Designing a minibinder against MprA

A tryptophan sits in the middle of this site on the Bacillota transcriptional repressor MprA, between a hydrophobic surface and a cluster of lysines. All structures and binding outcomes described here were computed, and none was measured.

The target sequence was: MQEILLLELFSRVYRRLVRRLAPLFQAEGFSGTEILVLWKVHKKGSLRATELAGHIGIPPSTFTGIFDRLVARGLLKRVPDPEDRRSVLVRGTPALKDFMGRFTVAVENELRSIFKSLPAESSRRILADLQLILQYLDREEGDGCGRVQKETN

The 68-residue starting binder was: EDLDFFMTMLVINKFFDENPNISKEQFDKVYKSFKEDFEESYKDSPSYKDKLKRLELSFDGYYKEYFQ

Structure prediction before any mutation:
Amino acid sequence: MQEILLLELFSRVYRRLVRRLAPLFQAEGFSGTEILVLWKVHKKGSLRATELAGHIGIPPSTFTGIFDRLVARGLLKRVPDPEDRRSVLVRGTPALKDFMGRFTVAVENELRSIFKSLPAESSRRILADLQLILQYLDREEGDGCGRVQKETN
Amino acid sequence: EDLDFFMTMLVINKFFDENPNISKEQFDKVYKSFKEDFEESYKDSPSYKDKLKRLELSFDGYYKEYFQ
Repeated sequence: MQEILLLELFSRVYRRLVRRLAPLFQAEGFSGTEILVLWKVHKKGSLRATELAGHIGIPPSTFTGIFDRLVARGLLKRVPDPEDRRSVLVRGTPALKDFMGRFTVAVENELRSIFKSLPAESSRRILADLQLILQYLDREEGDGCGRVQKETN
Repeated sequence: EDLDFFMTMLVINKFFDENPNISKEQFDKVYKSFKEDFEESYKDSPSYKDKLKRLELSFDGYYKEYFQ
């Protein structure tokens, strides 16, 4: 079925693109869990250590090991909680801000590199066809339906 | 803001791809946490509805893959 083949190709292309970008996380030797921790701290500014572990859903002992490694690399730091001396705040360092900035630029450059080799005509056709597919999907959503699973109001 | 959201989706994808044995409990905690962060970051975005749909579809896709 041509429609099934299209869905399979979309999925494979998307996953291949994501896998192409995955090494950018690995450039500094970070696991996916470590990147998740760093991204959360970067976005929030500071969090209690116990809150961050809970947000990620990992045991406190596992989180402590991750946190200690990231502190040792100069990306995170412990700050005493002024409201509770026994609590530890997790805060990003200037090195984290610099890493996230370089990481964002690297992702942008890799995206440009991936598509640089396509002839301009091919890029335009692919974009137009993807936009057409989105228009079709948006019409389905406009009827109040947008999920693949059973509708039960 | 579009690049920021794309980065968030990359982080989500890498995390799940490396944790295929995640429990339903951990999955739900991660989902709740990202949804809360999403609201804080994008509630006033002109593309809020589109971004929310993309976030929800990604998590629904991983849920089906791991628990069905």

Binder helix 1 met that tryptophan, target W39, with M7, T8 and V11, while helix 2 ran past target K40, K44 and H55 to G57. Each mutant was made from the best design so far, which I'll call the template.

The L10E mutant was predicted to bind far less strongly. In helix 1, binder L10 had rested against target V18, L21, F25 and V107, and with glutamate the binder could not be placed reliably. A carboxylate held so near those hydrophobic side chains would presumably lose water without gaining a partner.

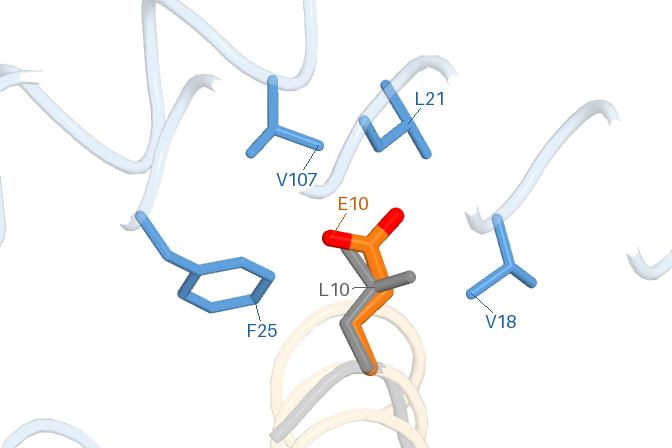
L10E overlaid on the template's pose, with the old side chain gray, the new one orange, and target V18, L21, F25 and V107 blue. Dashes in these pictures mark polar contacts in a single prediction; only those that persist from model to model count as bonds in the text.

Let's talk about L3V with L10G. The pair hurt predicted binding. Binder L3 had touched target T104, and shortening both leucines left no dependable binding mode. Glycine removes packing surface and tends to loosen a helix, though the effects of the two changes could not be separated.

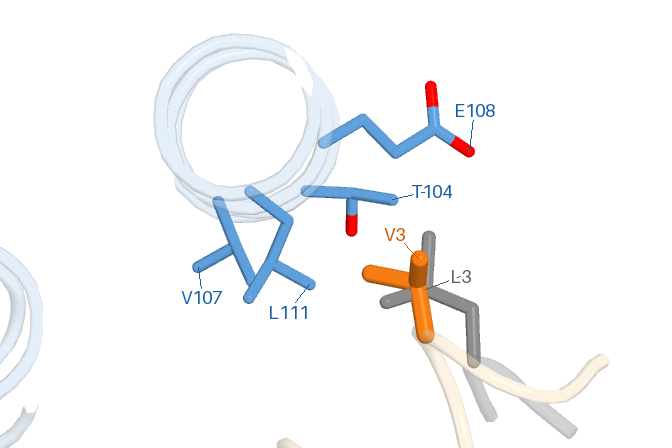
L3V near target T104, V107, E108 and L111.

Against the template, N13L roughly tied on predicted binding. Binder N13 had hydrogen-bonded to target Y14 and touched V18, whereas leucine only grazed Y14. Elsewhere, contact with target S31 appeared and packing against L21 was lost. The hydrogen bond seemed dispensable, but the change was not kept.

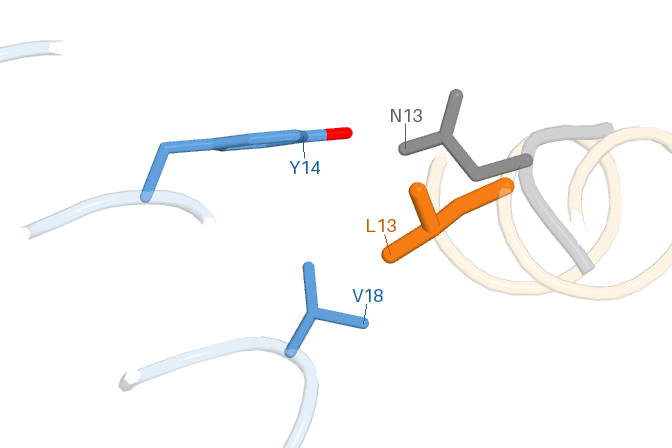
N13L beside target Y14 and V18.

The E18L mutant was predicted to bind much more weakly. At the end of helix 1, binder E18 had hydrogen-bonded to the backbone of target G32. A leucine side chain cannot accept that bond, which may be why no convincing complex emerged.

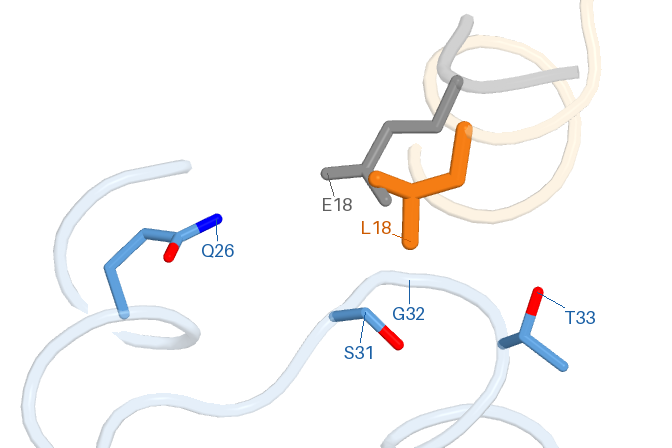
E18L overlaid on the template's pose, by target Q26, S31, G32 and T33.

Now take E18D. It helped predicted binding and became the template. Aspartate kept the backbone bond and also nestled against target G32. Binder F15 now reached G32 too, and binder N19 gained a hydrogen bond to target T33. One methylene less apparently let this end of the helix sit more snugly.

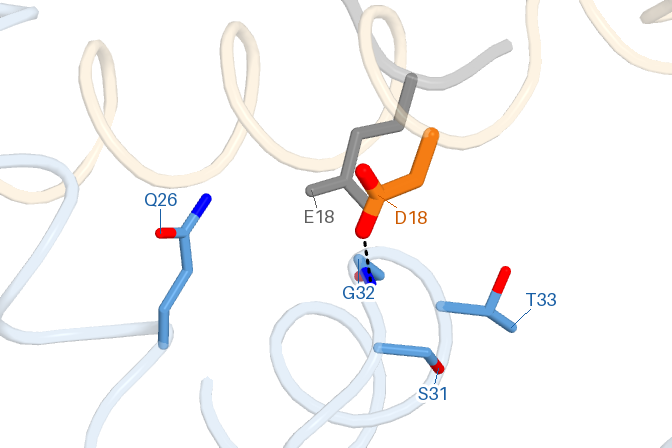
E18D with target Q26, S31, G32 and T33.

Against this template, D18Q lost on predicted binding by a wide margin. Glutamine still bonded to the target's G32 backbone and touched S31 and G32, so the contacts did not explain the drop. My inference is that both the charge and the short reach of aspartate mattered.

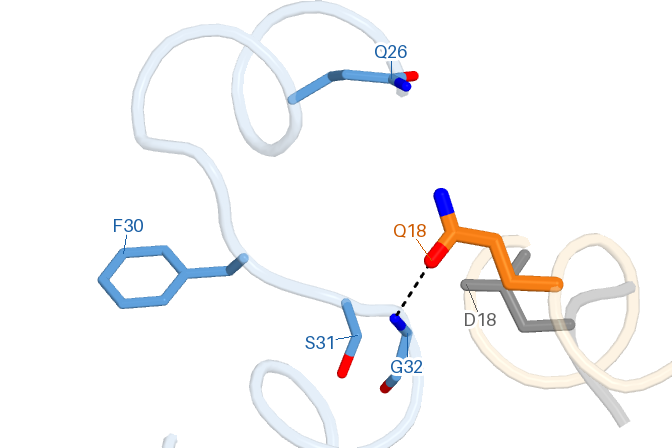
D18Q near target Q26, F30, S31 and G32.

The V30H mutant was expected to bind less strongly. In helix 2, binder V30 had leaned on target I56. Histidine found no consistent partner, and the binder docked differently. A larger, more polar ring probably suited that small hydrophobic contact poorly.

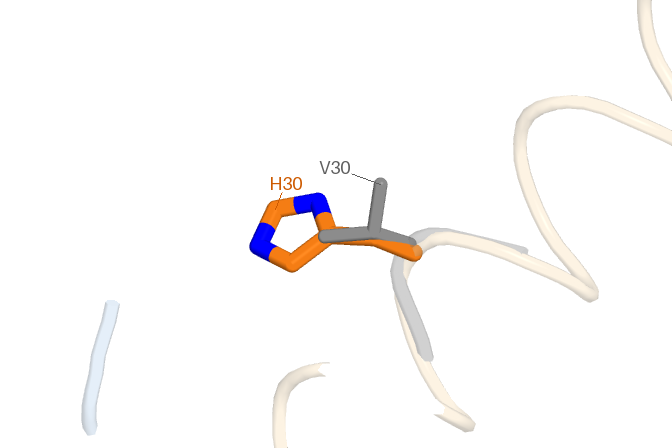
V30H with the template overlaid on the mutant, and no target residue near enough to draw.

Consider F6Q. It hurt predicted binding badly. The binder's F6 ring had occupied the hydrophobic surface formed by target L21, V107 and L111. Glutamine ended up beside target G32 in a different binding arrangement, suggesting that the ring helped hold helix 1 in register.

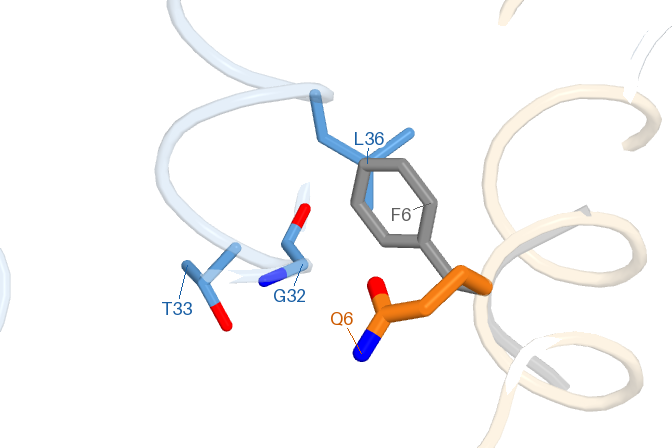
F6Q with the template overlaid on the mutant, near target G32, T33 and L36.

Compared with the template, S33T with E40K lost heavily on computed binding. Binder S33 had hydrogen-bonded to target K40 through both side chain and backbone. Threonine kept the side-chain bond and the packing against target H55, and bonded to the H55 backbone. At binder position 40, a salt bridge to target K44 gave way to two neighboring positive charges. Repulsion is the natural suspect, although neither change was tried alone.

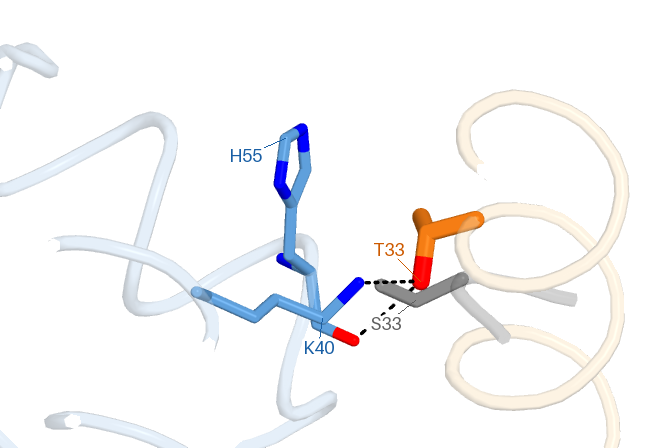
S33T beside target K40 and H55.

The mutant with K14I and Y48L was predicted to bind more strongly, and both changes entered the template. Binder K14 had touched target F25 and G32. Isoleucine kept only F25, a natural partner for a hydrophobic side chain, and binder S33 lost its backbone bond to target K40. Position 48, in binder helix 3, had no lasting target contact before or after, but could have acted through the fold, so the credit belongs to the pair.

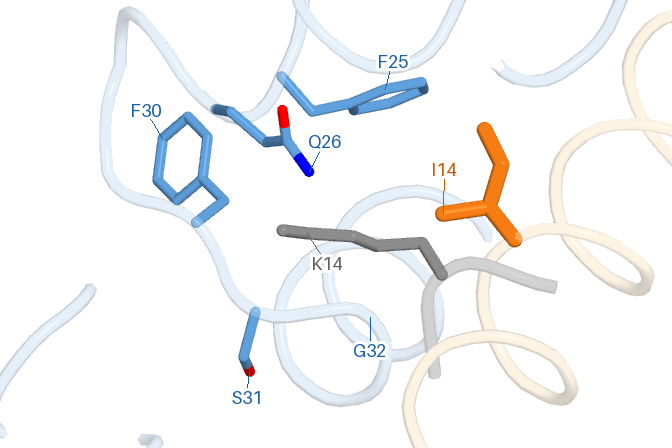
K14I with target F25, Q26, F30, S31 and G32.

Let's turn to L3F. It left predicted binding about the same and was not kept. Binder L3 lay against target T104 and E108, and phenylalanine added V107. Meanwhile binder F6 lost target V107 and binder M7 lost target T104, so the bigger ring seemed merely to redistribute the packing.

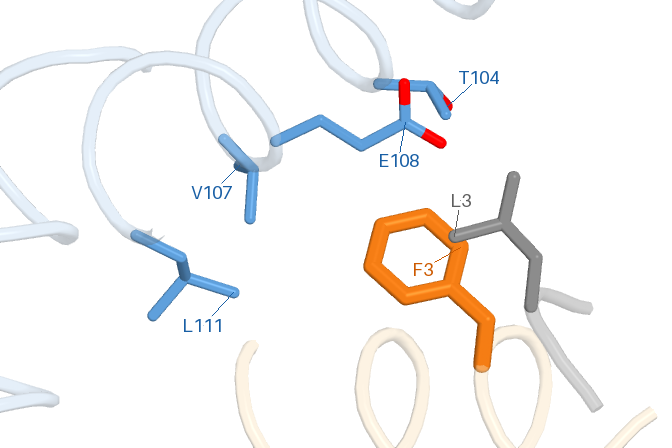
L3F near target T104, V107, E108 and L111.

Against the template, L10R with D37N fell far behind on modelled binding. Binder L10 had contacted target L21 and V107, while binder D37 had formed salt bridges with target K40 and K44, which a neutral amide cannot do. The mutant had no trustworthy placement, and this result alone could not apportion the blame.

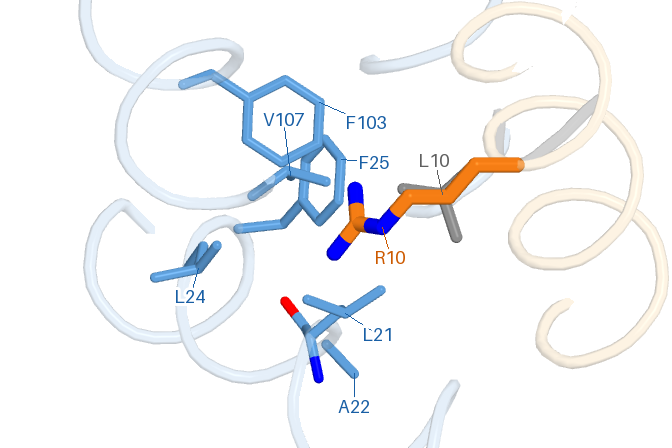
L10R overlaid on the template's pose, among target L21, F25, F103 and V107.

The E36D mutant was predicted to bind about as strongly, and the template stayed. Neither acid at this helix 2 position engaged the target consistently, so shortening the side chain while keeping its charge presumably disturbed little.

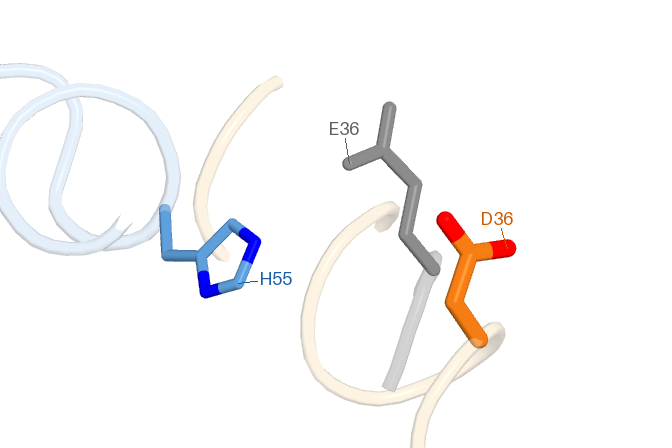
E36D with target H55.

Next, consider F15Q with F34Y. Together they sharply reduced predicted binding. Binder F15 had covered target G32, T33 and L36, and binder F34 had met L36 and K40 from helix 2. The mutant could not be docked with confidence. Both changes added polarity around target L36, and either or both may have spoiled the packing there.

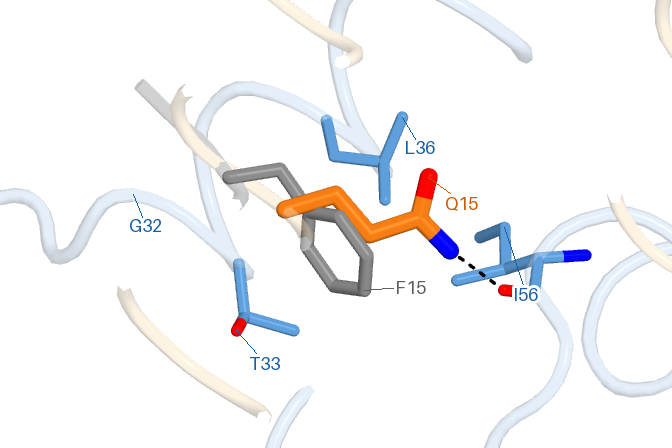
F15Q near target G32, T33, L36 and I56.

Set against the template, E40P lost on predicted binding. The salt bridge from binder E40 to target K44 disappeared, and proline offered no stable contact in its place. Lacking a backbone amide hydrogen, it may also have disturbed helix 2.

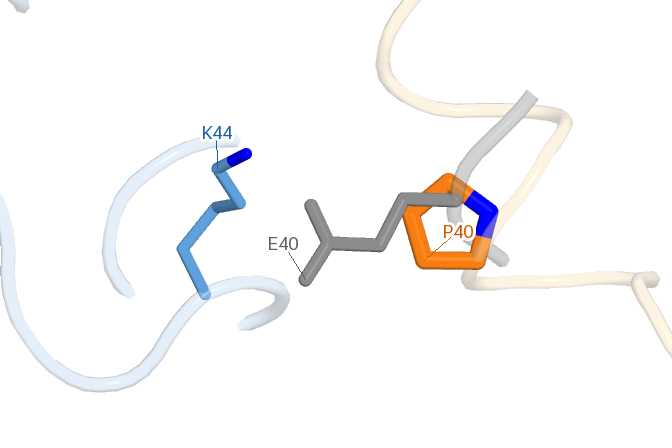
E40P beside target K44.

The K29N mutant was expected to bind less strongly. Binder K29 had lain against target G57, whereas asparagine only brushed G54, H55 and G57. Glycine leaves its backbone exposed, and the long lysine side chain probably covered it better.

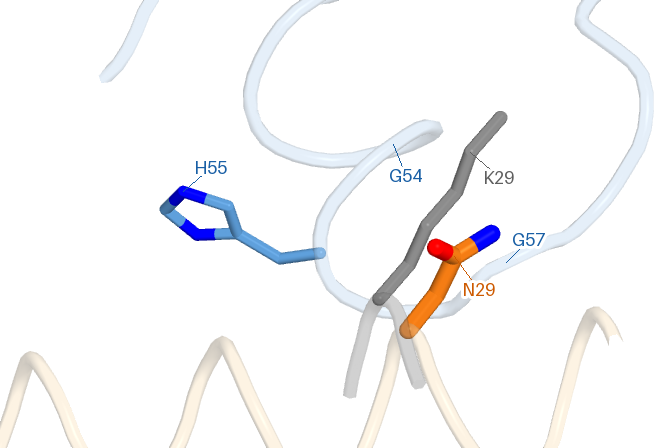
K29N with target G54, H55 and G57.

Let's look at M7S with K64R. The pair weakened modelled binding. Binder M7 had spanned target W39, F103, T104 and V107, but serine reached only W39. Position 64 in binder helix 3 had no regular target partner either way. Lost methionine packing is the likelier cause, though it was not isolated.

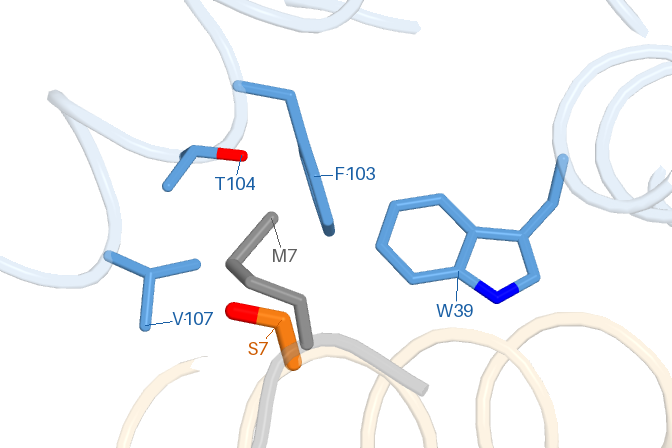
M7S among target W39, F103, T104 and V107.

Against the template, L10R alone won on predicted binding, and it was carried forward. Arginine kept leucine's contacts with target L21 and V107. Binder I14 gained packing with target L21 and I35, as did binder D4 with target K43. Arginine can plausibly lay its methylenes on a hydrophobic surface while holding its charge clear, which the shorter glutamate would struggle to do. This also implicated D37N in the earlier double mutant's loss, at least alongside arginine.

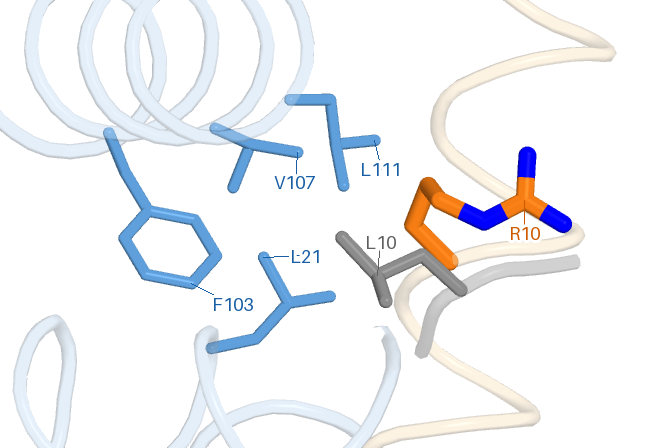
L10R with target L21, F103, V107 and L111.

The E65F mutant was predicted to bind far less strongly. In helix 3, binder E65 had only skimmed target R15, and phenylalanine made no persistent contact. The binder shifted, and its D4, M7 and R10 lost packing against target K43, T104 and L21, respectively. Lost charge attraction may have contributed, but so faint a contact hardly explains so large a drop.

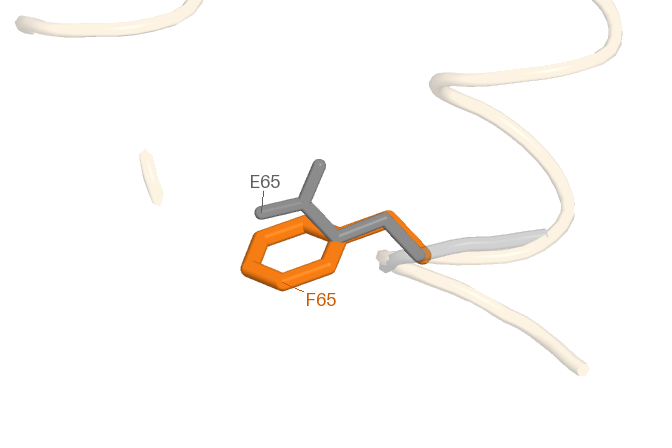
E65F with the template overlaid on the mutant, and no target residue near enough to draw.

The best design overall carried L10R, K14I, E18D and Y48L. It was predicted to bind far better than the starting binder, with a confidently modelled interface.

Its sequence was: EDLDFFMTMRVINIFFDDNPNISKEQFDKVYKSFKEDFEESYKDSPSLKDKLKRLELSFDGYYKEYFQ

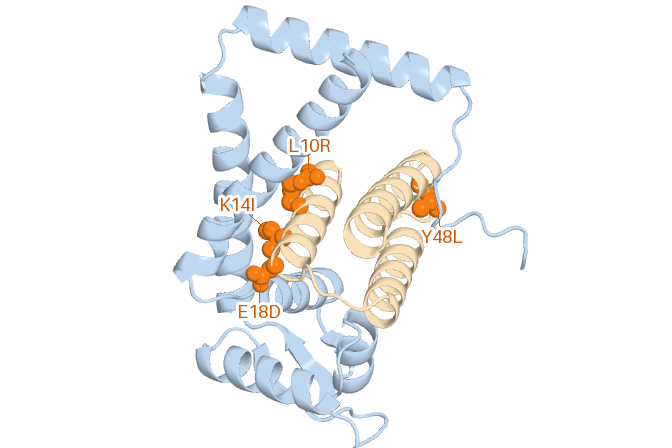
The final complex, with the target pale blue, the binder pale orange, and side chains that differ from the start as orange spheres.

For this target, the predictions favored a broad hydrophobic face on binder helix 1: an aromatic F6 against target V107 and L111, a long M7 reaching from target W39 to V107, and I14 by target F25. Binder F15 and F34 flanked target L36, and a compact V30 suited target I56. The evidence for binder positions 7, 14, 15 and 34 came only from paired changes. Position 10 appeared to need a substantial aliphatic stretch, with arginine preferred to leucine.

Around that face, the predictions favored a short acid at binder position 18 for the target's G32 backbone, acids at binder 37 and 40 for target K40 and K44, and a long side chain at binder 29. They disfavored glutamate at binder position 10, the neutral replacements tried at 18, polar substitutes at the hydrophobic anchors, loss of the acids facing the lysines, and phenylalanine at 65, even though that position lay at the very edge of the interface.